Nanobody substitutions against phospholipase A2

A loop phenylalanine near the C-terminus of phospholipase A2 marked this site, offering the nanobody both an aromatic ring to lean on and a backbone to hydrogen-bond with. All structures and binding changes here were computed, and none was measured.

Target: LRILMLLLFSHGLSPAQGSLLQLHQMISEATGKNAFLHYGFYGCYCGLGGKGQPKDATDRCCQLHDTCYQNLLEHGCNAKTRSYCYSWHQGRLSCRPGSRCSYLSCECDRSLALCLRRNISSYRKGYQFFPQIRCY

Starting nanobody: QVQLQESGGGLVQAGGSLRLSCAASGSISSFAIMTWYRQAPGKQREWVATMVGDGLISYASSVEGRFTLSRDNAKNTVYLQMNSLKPEDTAVYYCNLYQGYVEYWGQGTQVTVSS

Co-folded model of the target and the binder:
Amino acid sequence: LRILMLLLFSHGLSPAQGSLLQLHQMISEATGKNAFLHYGFYGCYCGLGGKGQPKDATDRCCQLHDTCYQNLLEHGCNAKTRSYCYSWHQGRLSCRPGSRCSYLSCECDRSLALCLRRNISSYRKGYQFFPQIRCY
Amino acid sequence: QVQLQESGGGLVQAGGSLRLSCAASGSISSFAIMTWYRQAPGKQREWVATMVGDGLISYASSVEGRFTLSRDNAKNTVYLQMNSLKPEDTAVYYCNLYQGYVEYWGQGTQVTVSS
């Protein structure tokens, strides 16, 4: 749903207004891969809402990110729609100061991007468009 | 509301070719996600190939180089050209369309590759 919103709304939304567009950019920068293609439907948790056992370390990164967003939502922050500022400097990804929700949403996304980068060597192409019926 | 109809399955000898078609009853968005899955007897359903919109295509390692995915927007149809078929490709092949927050499945077409 999160990354699918990027696909379905991309022509109607400015890049500066969509936190999911920022997530896409951040992951692509961190991993060197097109984030939507490589992570938009990966395993049981990357992209659409998930259930079941995560398939591997990459999928667990996405599971933790789903939890991060849910925690923010329960505390009044809709991370899916919250824009923020971040920067890359000498290979370091940093969230810039802003409102509480903007900073926390950025930190959820930063944690995912770095987790995916850290686990890129174990990425499995066979999970790239994993059929959700197998997630139990 | 979109309905998907697969066609083009059948019996073929190893080394042969088949072209599967997935025809949609309604328009297919230029951002639609079209996927082929397959399920062999006694196995779990597995990913074969995906096209995102008109340009981004990815294949499972087991079929890359042998299968080609294409799309005819005027006919609202997605094709899977399957060359150099092997007995391991024997399965029911399912077309899947994701657009507008809705997932649509076809009913499947049988492909049988004899040795």

Numbering is sequential along each chain, with no antibody scheme. That phenylalanine, target F129, met binder T50 in CDR2 and framework W47, while its backbone hydrogen-bonded to binder Y37. Nearby, binder S58 and Y59 engaged a target helix at Q128 and K125. Each mutant was built on the incumbent, the best design so far, and compared with it.

Our model estimated that F31→I/S58→W greatly diminished binding. Binder F31 in CDR1 had lacked a steady partner, whereas S58 in CDR2 had hydrogen-bonded to target Q128. No reliable pose emerged, perhaps because a bulky indole could not replace that small hydroxyl.

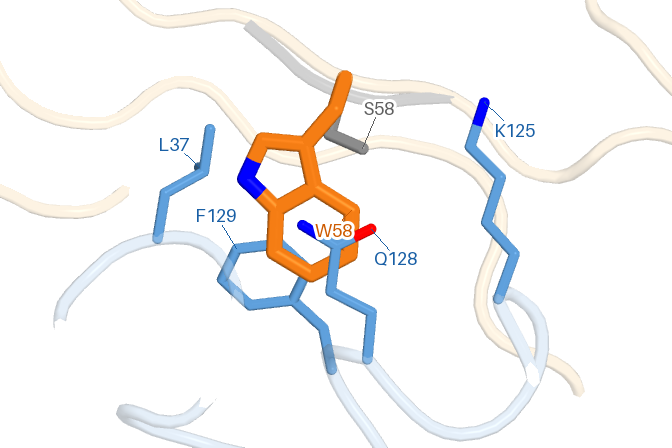
S58→W overlaid on the earlier pose near target Q128 and F129, with the old side chain gray, the new orange and target residues blue. Here and below, any dashes link polar atoms that lie close in one sampled model; some don't hold up in repeat predictions, and the text doesn't count them.

Re: S58→G/Y101→V, the prediction was much looser binding. Glycine removed the hydroxyl that had reached target Q128, and valine replaced a CDR3 ring that had only grazed target L8 and F9. The mutant could not be placed with confidence, and I suspected the lost hydrogen bond.

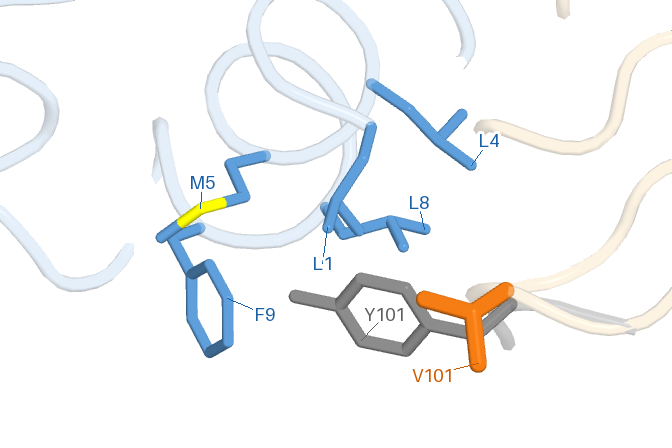
Y101→V overlaid on the earlier pose near target L8 and F9.

Logged Y98→M/Y101→W. Predicted affinity for the target: roughly maintained. In CDR3, methionine rested against target L48 as Y98 had, and W101 reached L48 too as the pose shifted. That leucine seemed to accept different hydrophobic partners, but without a gain the incumbent stayed.

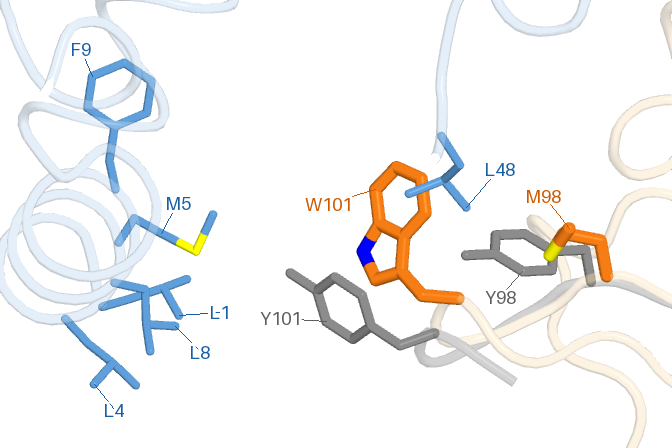
Y98→M/Y101→W with target L8, F9 and L48.

My guess from the modelling was that T50→L/G100→N weakened binding severely. Binder T50 had sat against target F129, while G100 in CDR3 had no lasting contact. Leucine may have crowded the ring, or losing glycine may have strained the loop; there was no dependable pose to distinguish these.

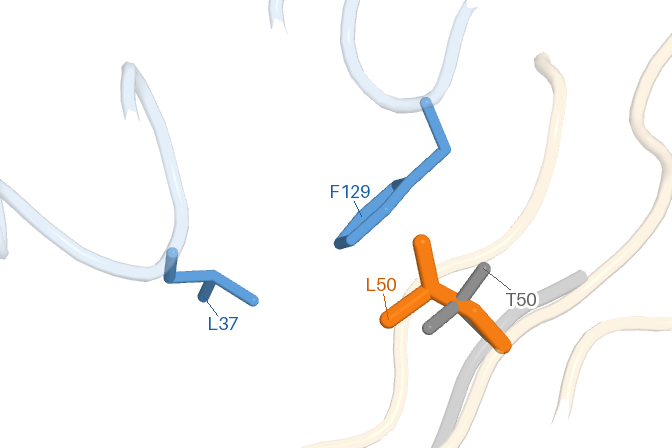
T50→L overlaid on the earlier pose near target L37 and F129.

Our model estimated that I33→F/Y59→Q diminished binding. Binder I33 in CDR1 had nestled against target F36 and F41, where another ring may have been too large. Y59 in CDR2 had bonded to target K125 through its own backbone, which glutamine could in principle also do. The mutant's placement was uncertain.

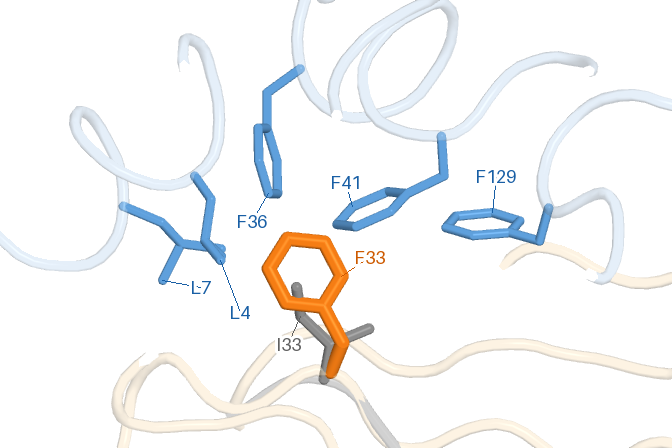
I33→F overlaid on the earlier pose near target F36 and F41.

Re: T50→I/Y101→V, the binder was predicted to hold far more loosely. Isoleucine kept threonine's branching beside target F129 but added bulk and dropped the hydroxyl, and no convincing complex formed. With Y101 only brushing the target, position 50 seemed the likelier cause.

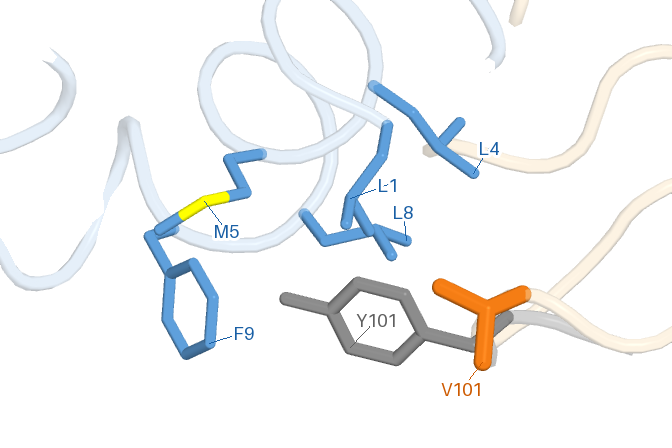
Y101→V superposed on the earlier pose beside target M5, L8 and F9.

Logged F31→I/I33→L. Computed affinity: much worsened. Of these CDR1 residues, only I33 had steady partners, target F36 and F41. Moving its branch point may have spoiled that fit, though the mutant gave no trustworthy pose and F31→I could have contributed.

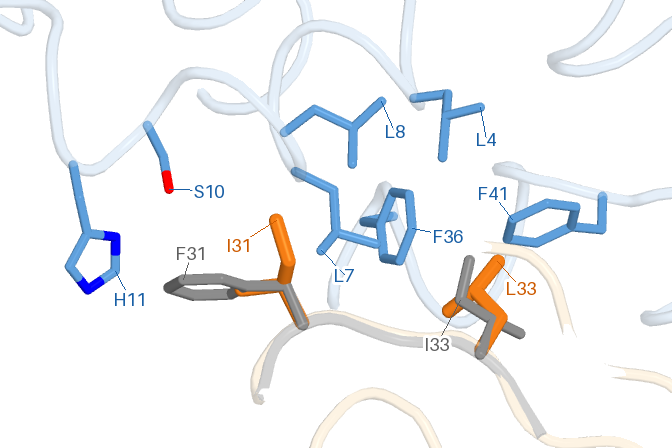
F31→I/I33→L overlaid on the earlier pose near target H11, F36 and F41.

My guess, going by the prediction, was that S58→R/Y59→F weakened binding sharply. Phenylalanine retained the backbone that had bonded to target K125, but arginine put a long, charged chain where serine had met target Q128. That looked the harsher change, although no clear binding mode remained to inspect.

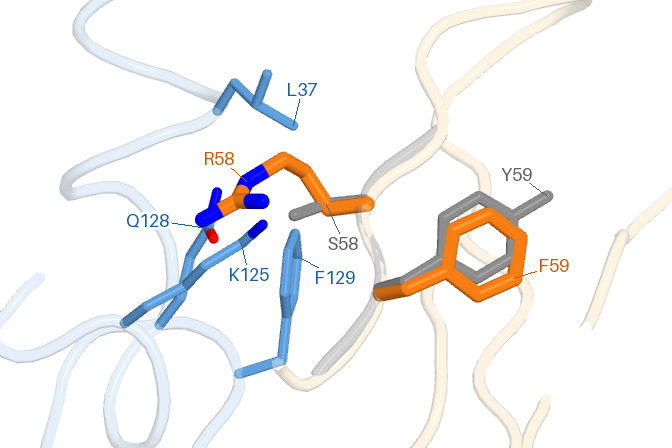
S58→R/Y59→F overlaid on the earlier pose near target K125 and Q128.

Our model estimated that L56→M/S58→N cut binding drastically. Binder L56 in CDR2 had made no consistent contact. Asparagine can hydrogen-bond, so the absence of a credible pose hinted that target Q128 suited serine's particular reach.

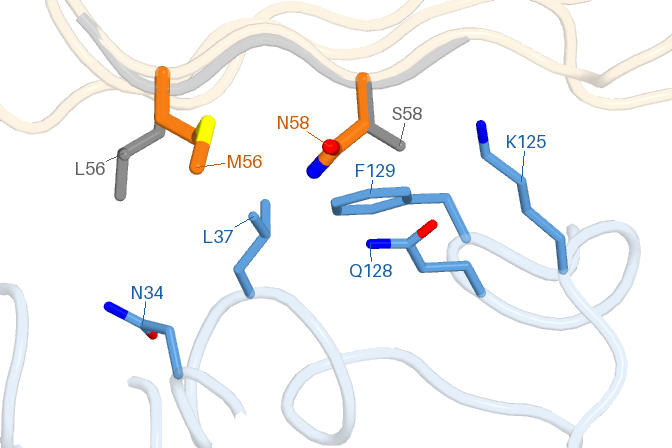
L56→M/S58→N overlaid on the earlier pose near target L37 and Q128.

Re: G100→R/Y101→R, the prediction was tighter binding. Where binder Y101 had skimmed target L8 and F9, R101 lay against target H11 and hydrogen-bonded to its backbone. R100 lightly touched target S10, where glycine had held nothing steadily. Arginine's length and hydrogen-bond donors plausibly helped, though neither substitution was tested alone. Both were carried into the new incumbent.

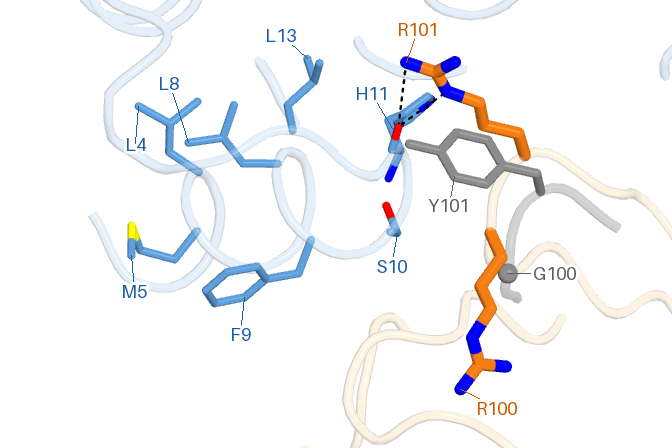
G100→R/Y101→R with target F9, S10 and H11.

Logged L56→M/Y98→N. Expected affinity: greatly worsened. In this incumbent, binder L56 rested on target I3, and Y98 on target L48. A short, polar asparagine would probably cover leucine poorly, but with the complex unresolved, methionine could not be cleared either.

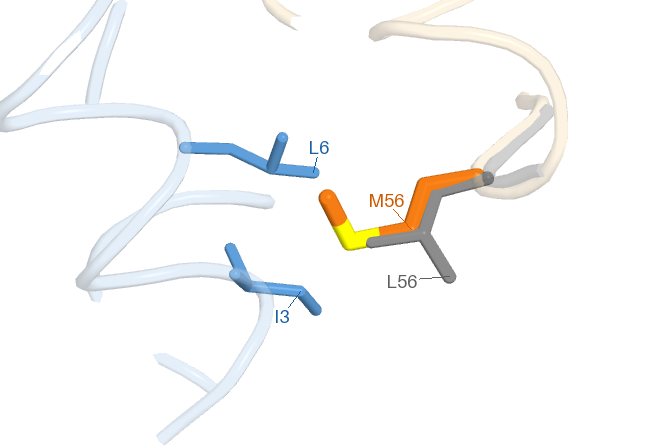
L56→M overlaid on the earlier pose near target I3 and L6.

My guess from the computed result was that F31→M/I33→V strengthened binding. Binder F31 had by now settled against target L6 and F9, and methionine gave up those contacts. The smaller V33 kept isoleucine's contact with target F41, which binder Y98 now also reached. Trimming position 33 may have made room for that tyrosine, while the contacts did not explain any benefit from M31. This mutant became the incumbent.

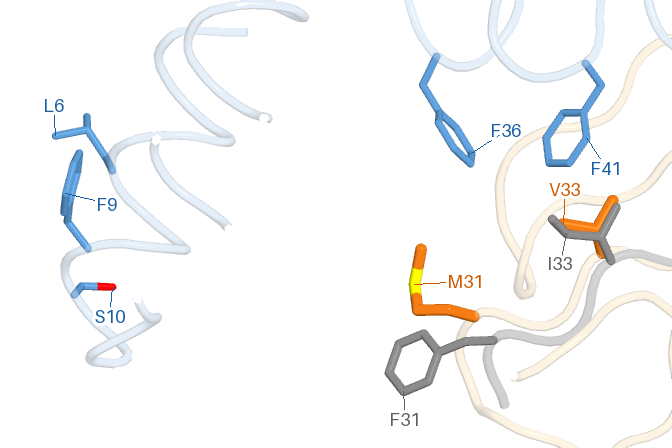
F31→M/I33→V with target L6, F9 and F41.

Our model estimated that L56→A/S58→Y diminished binding steeply. Binder L56 had by then only glanced off target L37, while S58 still bonded to target Q128. No firm pose was found, and tyrosine's hydroxyl probably sat too far out to stand in for serine's.

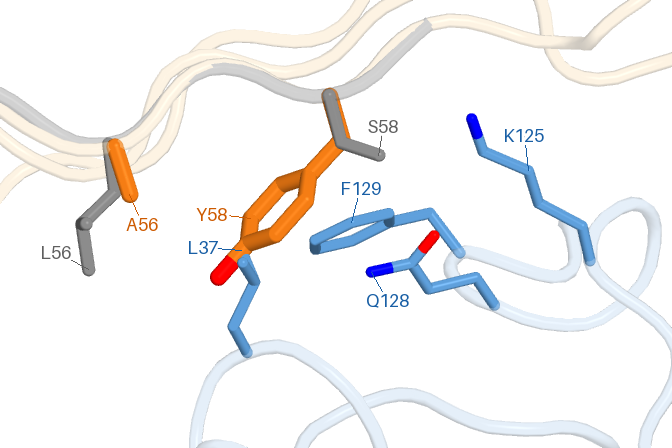
L56→A/S58→Y overlaid on the earlier pose near target L37 and Q128.

Re: T50→V/Y59→R, modelled binding was far looser. Valine nearly matches threonine in size, so the hydroxyl may have mattered beside target F129. Alternatively, arginine may have been repelled by target K125, the partner of Y59's backbone. The pose was too uncertain to say.

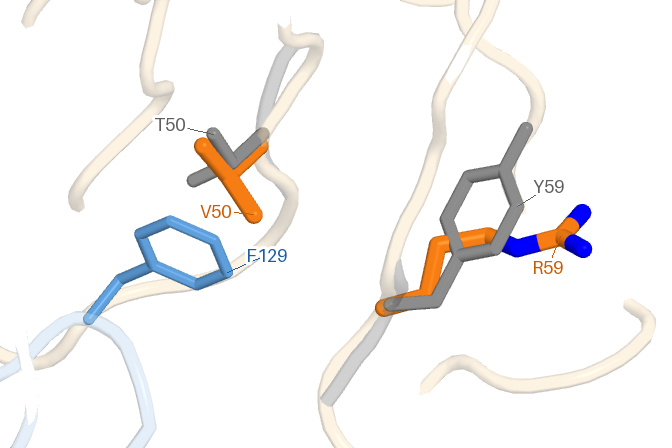
T50→V/Y59→R overlaid on the earlier pose near target F129.

Logged S58→E/Y98→N. Predicted affinity: severely worsened. Glutamate replaced the serine bonded to target Q128, and asparagine removed the ring lying against target F41 and L48. Either loss could explain why the mutant found no settled position.

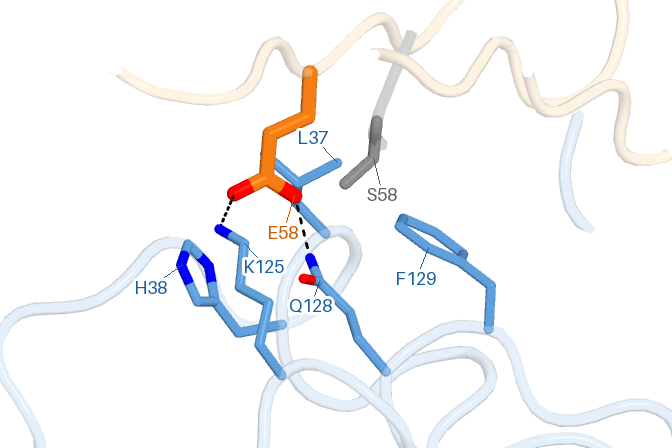
S58→E with target L37, K125 and Q128.

The best design overall carried F31→M/I33→V/G100→R/Y101→R and was predicted to bind far better than the start, with moderate confidence in its interface.

Final nanobody: QVQLQESGGGLVQAGGSLRLSCAASGSISSMAVMTWYRQAPGKQREWVATMVGDGLISYASSVEGRFTLSRDNAKNTVYLQMNSLKPEDTAVYYCNLYQRRVEYWGQGTQVTVSS

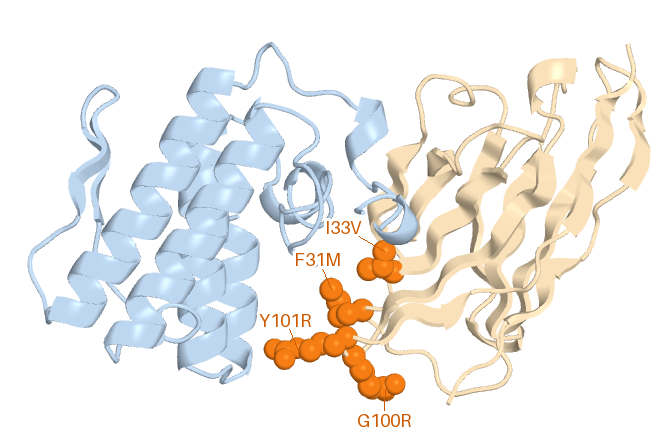
The final complex, with the target pale blue, the binder pale orange and side chains differing from the start as orange spheres.

For this target, the predictions favored a binder that surrounded F129 with Y37, W47, T50 and V52. Framework Q44 and R45 hydrogen-bonded to target R134, and acidic E64 formed a salt bridge with target K125, though no framework position was varied. Small hydroxyl side chains appeared best at binder 50 and 58, along with tyrosine at 59. Target F41 and L48 suited a compact valine at binder 33 and a sizeable hydrophobic side chain at 98. The arginines at 100 and 101 were favored as a pair, although neither remained among the final model's main contacts.

The predictions argued against replacing binder T50, S58 or Y59, against leucine or phenylalanine at 33, and against asparagine at 98. Since every substitution came with a partner, each of those preferences remained an inference.